# A nanobody interface with a DUF3750 protein from Rhodopirellula

The target was a DUF3750 domain-containing protein from Rhodopirellula, and the sequence used may represent only one domain of it.

Target sequence: MSQQCETETIVDLWSARIPGLGRFAEHHWLVVCRETNADRWEVWQTPSESVASWGHLHRNLMRPSSGVGNGPGRIIQRWTGDDAVYLACRIESSPTAYPWHDRYRVYPGPNSNTFVQWVLGPLYTLGWRGFGRRYANSTRLAKAWANHDMHGRTACAVFDVENLSSVPRGV

The binder was a nanobody (VHH) of 117 residues.

Starting design: EVQLVESGGGLVQPGGSLRLSCAASGGTISTEIIGWFRQAPGKEREFVAAIFPALGRTAYADSVKGRFTISADNSKNTAYLQMNSLKPEDTAVYYCAKFNNPTFSDWGQGTLVTVSS

Backbone model:
Amino acid sequence: MSQQCETETIVDLWSARIPGLGRFAEHHWLVVCRETNADRWEVWQTPSESVASWGHLHRNLMRPSSGVGNGPGRIIQRWTGDDAVYLACRIESSPTAYPWHDRYRVYPGPNSNTFVQWVLGPLYTLGWRGFGRRYANSTRLAKAWANHDMHGRTACAVFDVENLSSVPRGV
Amino acid sequence: EVQLVESGGGLVQPGGSLRLSCAASGGTISTEIIGWFRQAPGKEREFVAAIFPALGRTAYADSVKGRFTISADNSKNTAYLQMNSLKPEDTAVYYCAKFNNPTFSDWGQGTLVTVSS
């Protein structure tokens, strides 16, 4: 992890190609870094692996950069500033907000890429190797994400109300 | 929990063929990813082939491309590995496993393939 997160929140989207399947399948996860503390968040098919698991959602089961059998992962997108603060809040509220903690299907979802796409919403669309990403848009809850009030009265609004105006609304 | 049982291994001469089976119980494979791996004595387990039937996708290690074919029969809940043009370096215990994102698990006990004169 970069020393850059000593003074600001950083959110990284990580990716690794699945062993043998990397031509068409990737696993994605999110890392929130602040004050040099990095927390890895992801959904696994296996539930309840630790005290920091909420069904299939896990915090810190692996080091931030650990891949899935083909060496380390790679960062494919980084957020800083207001977007990072917003995403970090959304990630850290996911134990209560993510709708599919207790349900996992490889296809069509909900799966690991569903979780990541659900967090990212309109800020980033996972590539085609992120199968299951489209499941994130399959409910009214996913649609409500894009319609957040500009005045910042969501669960994450307490960190900076004025900066929520820079978050894209629906597309 | 899915349980996988491999079968079809045996002794075969170089240039010969075998078909391995990976029969699943305790769950269906039609929407899962099934992989074949192999391990020679004293070596690390290595990827051989995988199938993702729901997306119509297969993948192969470079060392087996053109010689091995993975397939699935959903009505029998079984994945197959057709191995043609076998070489002595294909000698190994072959395992199938189900992908439990982000890793393969639910390993079978393996079936031995020996390619020798």

Residues are numbered sequentially along each chain, without an antibody numbering scheme. The site on the target consisted mostly of loops, which contributed I18 to L21, R23, F24, W44 to T46, V68, Y104, V106, Y107 and F131. A strand supplied A25 to H27, and S112 and N113 were helical.

None of these nanobodies was made or assayed, and all structures and binding effects are computed predictions. Each candidate carried one change and was compared with the working design, meaning the best one up to that point.

## CDR1 and CDR3 around target Q45 and I18

The first candidate, E32D in CDR1, was predicted to bind about as well as the starting design. Binder E32 only grazed target Q45 and V106, and the shorter aspartate did the same, while binder T103 came to rest against target V68. With the charge preserved and little contact at stake, the side chain's length seemed unimportant. The change was not kept.

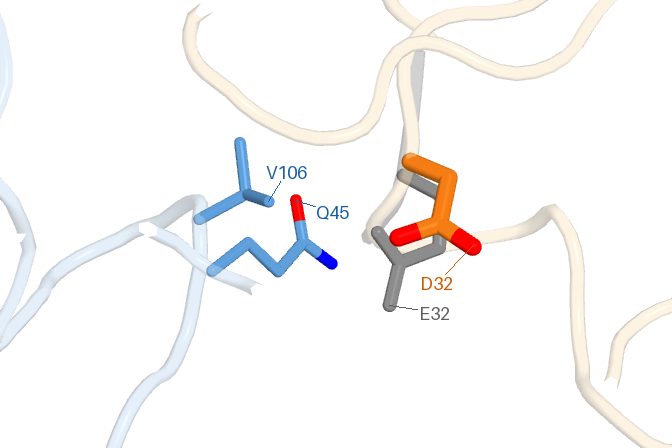
E32D beside target Q45 and V106, with the old side chain in gray, the new one in orange and target residues in blue. Each close-up shows one of several predicted models, with close polar atoms joined by dashes; a bond that most other predictions lack is treated as absent in the text.

F99L, in CDR3, was predicted to be tolerated, with no clear gain. Leucine lay against target I18 as phenylalanine had, although binder N101 lost its hydrogen bond to target H27. An aromatic ring was apparently unnecessary for covering I18. The starting design remained in place.

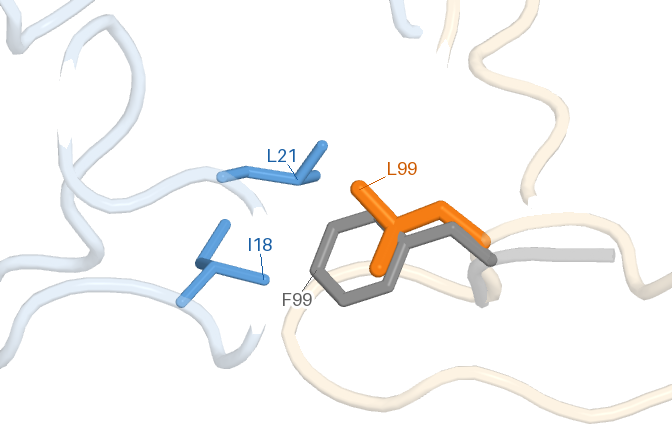
F99L with target I18 and L21.

Two residues along, N101W was predicted to bind better. The asparagine had formed hydrogen bonds to target H27, Y104 and S112, and its main chain had bonded to target Q45. Tryptophan preserved these bonds except the one to Y104, and added packing against target I18, A25, H27, Y104, V106, S112 and F131. Nearby, binder F99 gained contact with target L21 as binder A50 lost it. The indole probably filled a largely hydrophobic pocket that asparagine had left partly empty, while still offering a hydrogen-bond donor. This candidate became the working design.

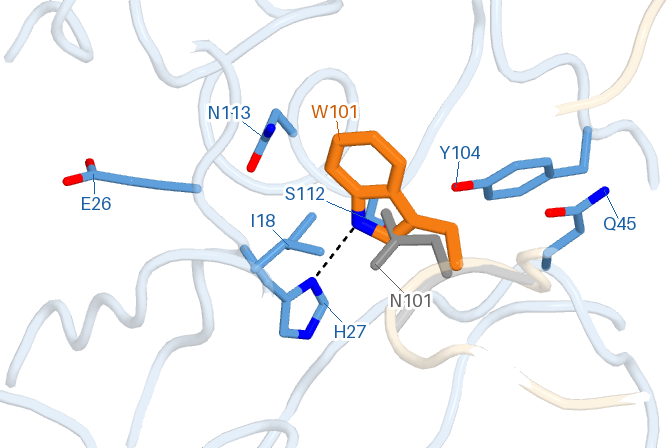
N101W among target I18, H27, Q45, Y104 and S112.

## CDR2 at target Y107

With L55A, predicted binding was essentially unchanged. Binder L55 had rested on target Y107 and F131, whereas alanine reached only Y107. The extra contact made by leucine therefore seemed to be worth little, and the working design stayed as it was.

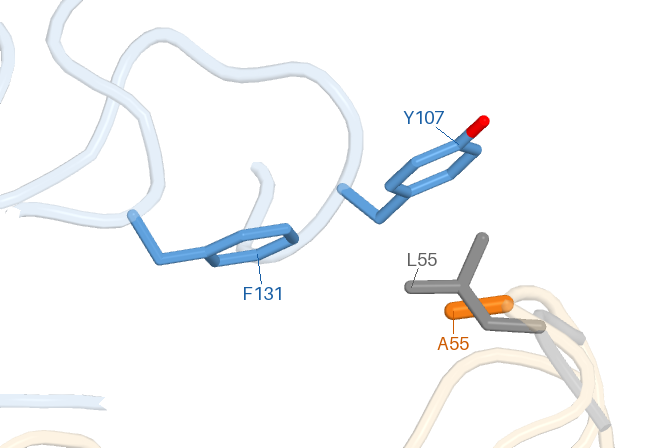
L55A next to target Y107 and F131.

## CDR3 along target I18, H27 and W44

F99P was predicted to be damaging and was set aside. Phenylalanine had covered target I18 and L21, but proline left I18 and merely brushed L21 and Q45. Binder W101 also lost its hydrogen bond to target H27 and its packing on S112. New contacts from binder I33 to target F131, A50 to L21 and N100 to T46 did not compensate. Proline has little reach and restricts the backbone, so it may have both uncovered I18 and shifted the tryptophan.

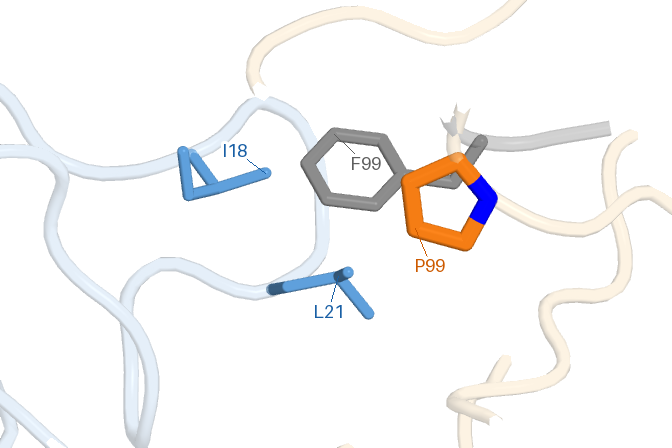
F99P with target I18 and L21.

The candidate carrying W101Y was predicted to bind worse than the working design. Tyrosine still lay against target I18, H27, Y104, S112 and F131 and retained the main-chain bonds to Q45, but no longer packed against A25 or V106. Its other hydrogen bonds went to target N113 and the backbone of E26 and H27, replacing those tryptophan had made to H27 and S112. A single ring presumably filled the pocket less completely, which the new polar contacts could not offset. Tryptophan was retained.

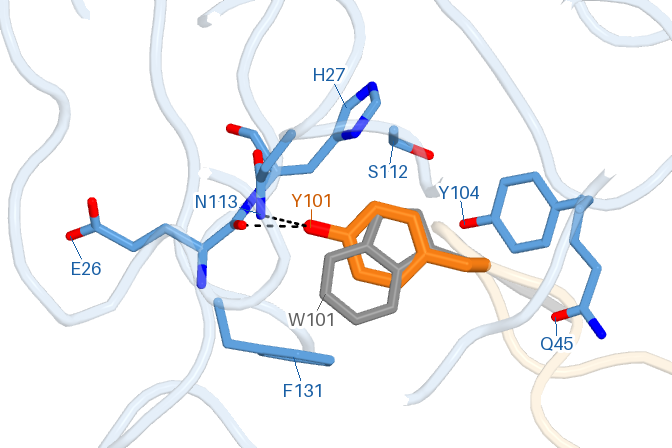
W101Y among target E26, H27, Q45, Y104, S112, N113 and F131.

For F99M, the prediction was of much better binding. Methionine kept the contact with target I18 and gave up the one with L21, which binder A50 regained. Binder L55 picked up target F24, while binder W101 lost its bond and packing with target S112 and binder F104 moved off target L21. These exchanges do not account for so large a gain. One possibility is that a flexible, unbranched side chain covered I18 while letting its neighbors settle more comfortably. The working design now carried N101W+F99M.

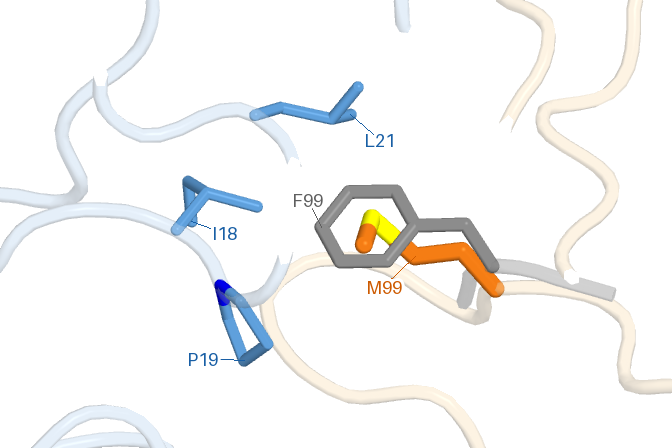
F99M beside target I18, P19 and L21.

P102S was predicted to be severely damaging. Binder P102 had nestled against target H27, W44 and V68, and with serine the complex could not be modelled with confidence, leaving no new contacts to interpret. Proline probably supplied both a compact nonpolar surface and a constraint on the loop next to W101. Serine offers neither, and the change was discarded.

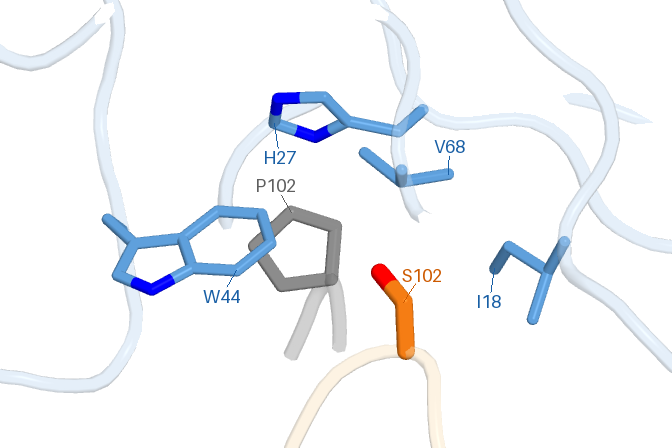
P102S with target I18, H27, W44 and V68.

## CDR2 at target F24

L55Y was predicted to be tolerated but brought no advantage. Leucine now contacted target F24 and Y107, and tyrosine extended this to F131. A salt bridge also appeared between binder D62 and target R23, and binder W101 recovered its bond to target S112. Since neither alanine nor tyrosine had moved the outcome, position 55 appeared to be a permissive edge of the interface. Leucine stayed.

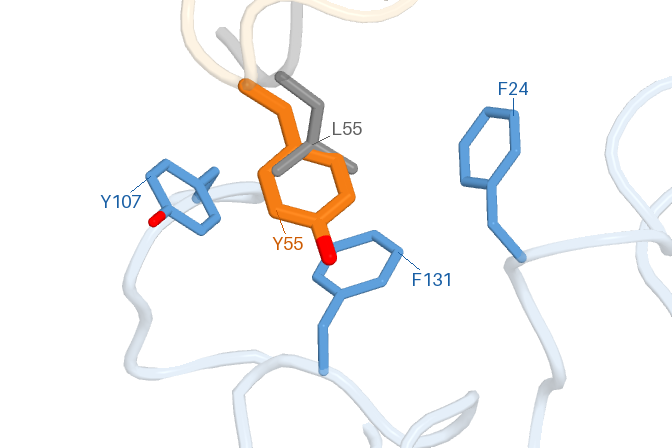
L55Y against target F24, Y107 and F131.

## CDR3 from target P19 to V68

F104L was predicted to bind far worse and was not adopted. Binder F104 had only a glancing contact with target P19, as did leucine, so direct contacts do not explain the result. Elsewhere, binder L55 left target F24, and binder W101 lost target V106 while regaining its bond to S112; binder I33 took up contact with V106. The phenyl ring may have supported the shape of CDR3 from within the nanobody.

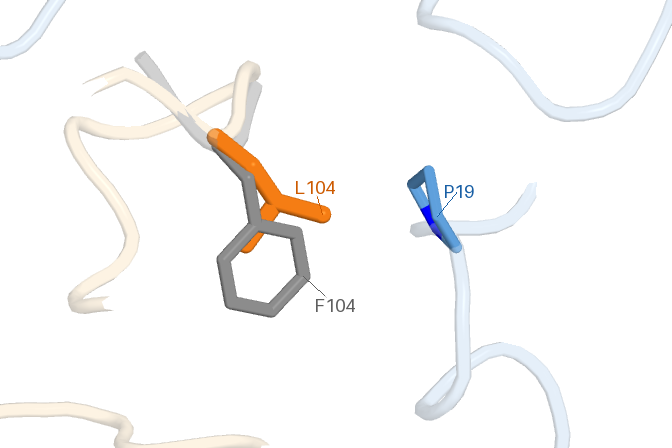
F104L near target P19.

Removing the side chain at position 101, in W101G, was predicted to be highly damaging. Tryptophan had packed against target I18, A25, H27, Y104, V106 and F131, with hydrogen bonds to H27 and Q45. The glycine candidate yielded no reliable binding arrangement and was dropped. Glycine can in principle make the same main-chain bonds, which suggested that these were insufficient without a side chain to occupy the pocket and steady the loop.

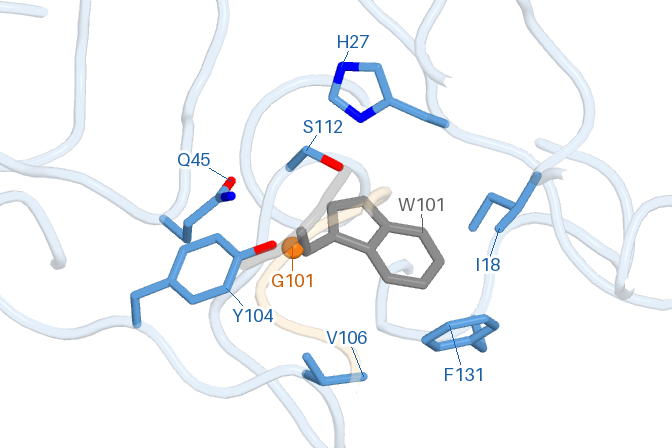
W101G among target I18, H27, Q45, Y104, V106, S112 and F131.

Much worse binding was also predicted for P102L. In place of proline's fit against target H27, W44 and V68, the model gave no trustworthy placement of the nanobody. Leucine is nonpolar, so hydrophobicity alone was evidently not enough. Together with the serine result, this pointed to the shape or backbone restraint of proline, which was kept.

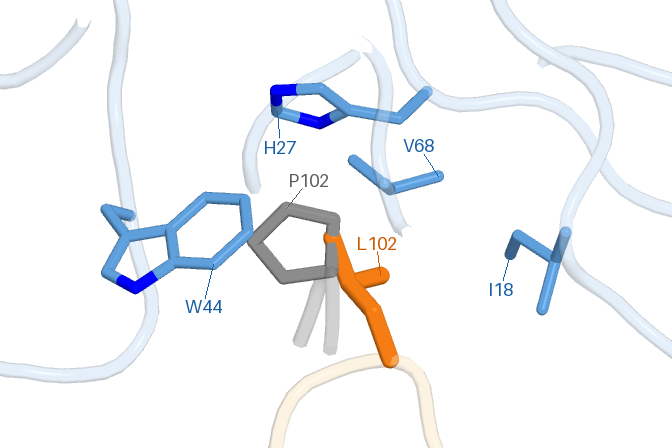
P102L with target I18, H27, W44 and V68.

## CDR2 at target G20 and L21

A50H was predicted to be strongly damaging. Alanine had sat against target L21, and histidine maintained that contact while adding a hydrogen bond to the backbone of target G20. Binder M99 gained L21, and binder L55 lost target F24. The contacts alone give no clear cause, but a bulky, polar ring may have crowded this hydrophobic loop, or cost more to bury than its hydrogen bond returned. Alanine remained in the working design.

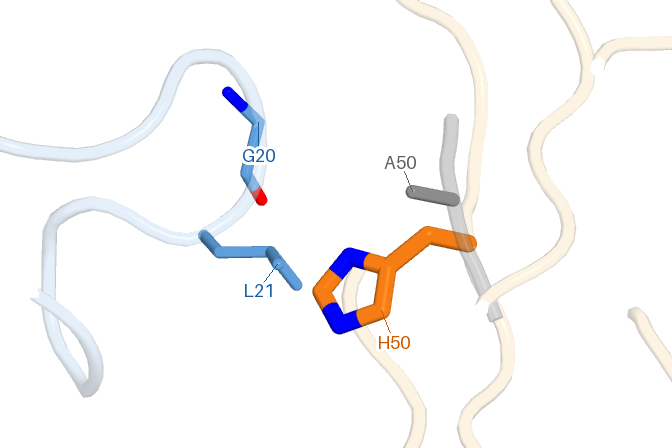
A50H beside target G20 and L21.

## CDR3 and the loops at target I18 and T46

The F104A candidate was predicted to bind much worse and was rejected. The faint contact with target P19 disappeared, and the effects spread further: binder M99 lost target I18, W101 lost its packing on H27, and L55 lost F24. As with leucine, a residue that scarcely met the target disturbed others that did. This strengthened the inference that binder F104 helped hold the binding surface in shape.

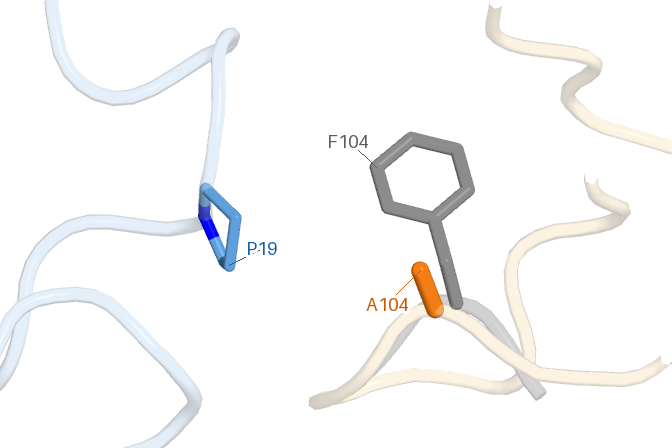
F104A near target P19.

M99T was predicted to be very damaging. Threonine gave up methionine's hold on target I18 and only skimmed L21, Q45 and V106. Binder A50, L55 and W101 lost their packing on target L21, F24 and V106, respectively. Binder I33 gained V106 and binder N100 formed hydrogen bonds to target T46, without rescuing the candidate. Like proline, the short, branched threonine seemed unable to reach I18, which phenylalanine, leucine and methionine had all contacted. Methionine was retained.

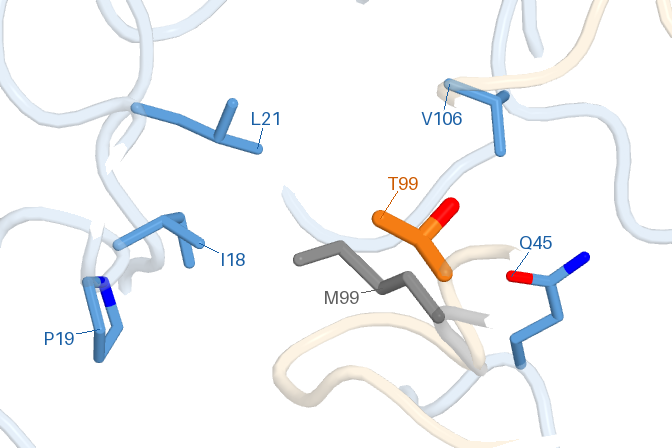
M99T with target I18, P19, L21, Q45 and V106.

With P102H, binding was predicted to be far worse, and the change was not carried forward. No dependable complex emerged to replace the one in which proline met target H27, W44 and V68. Histidine might have been expected to stack with the aromatic residues there, but it fared as poorly as serine and leucine. The common factor was the loss of the proline ring.

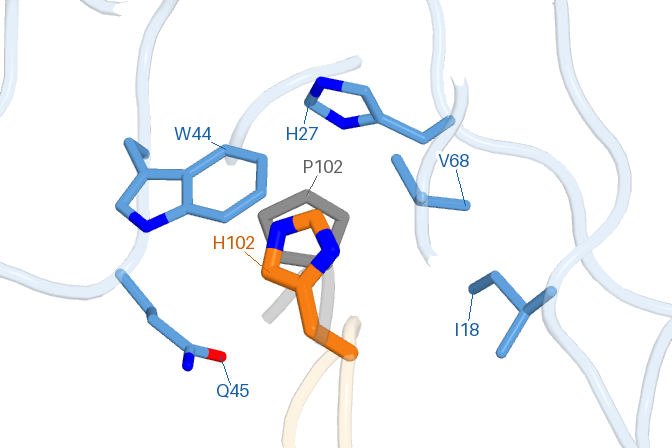
P102H among target I18, H27, W44, Q45 and V68.

N100S was predicted to be neutral. Asparagine had made only marginal contact with target Q45 and T46, whereas serine formed hydrogen bonds to T46, including its backbone. Such bonds may do little more than replace those made with water, which would explain the absence of a gain. The working design was left unchanged.

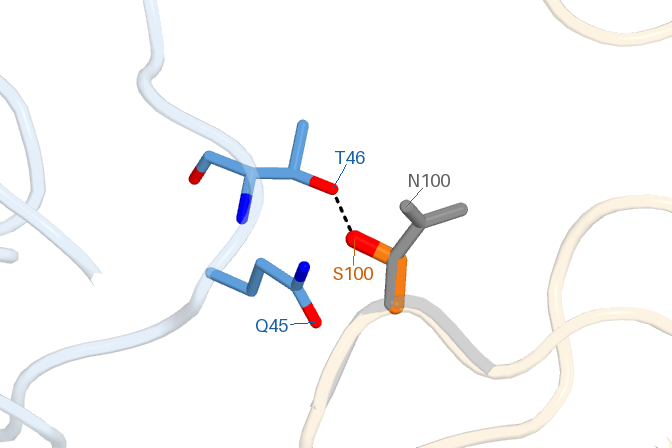
N100S beside target Q45 and T46.

## The resulting interface

The best design overall was N101W+F99M. It was predicted to bind far better than the starting nanobody, and its interface was modelled with confidence.

Final design: EVQLVESGGGLVQPGGSLRLSCAASGGTISTEIIGWFRQAPGKEREFVAAIFPALGRTAYADSVKGRFTISADNSKNTAYLQMNSLKPEDTAVYYCAKMNWPTFSDWGQGTLVTVSS

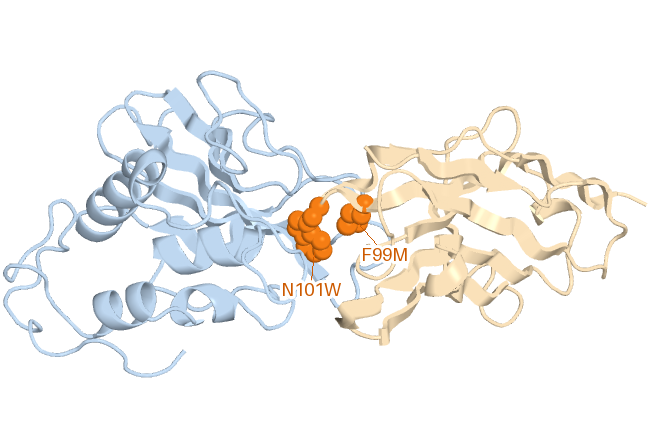
The whole final complex, with the target in pale blue, the binder in pale orange and the side chains that differ from the start as orange spheres.

The predictions favored an interface centered on CDR3. Binder position 101 was best served by tryptophan, which filled the pocket lined by target I18, A25, H27, Y104, V106 and F131 while bonding to H27 and, through its main chain, to Q45. Position 102 called for proline against target H27, W44 and V68. Position 99 favored a nonpolar side chain long enough to reach target I18, with methionine the best of those tried. Position 104 favored phenylalanine, probably as a structural support, and position 50 favored a small alanine over histidine beside target L21.

Binder positions 32, 55 and 100 accepted the changes tried without predicted benefit. Binder F52 rested on target F24, V106 and F131, and binder K65 lay near the like-charged target R23, but neither was varied, so their importance remained unknown. The predictions argued against replacing binder P102, shrinking W101 or F104, placing proline or threonine at 99, and accepting extra hydrogen bonds at the expense of a close nonpolar fit.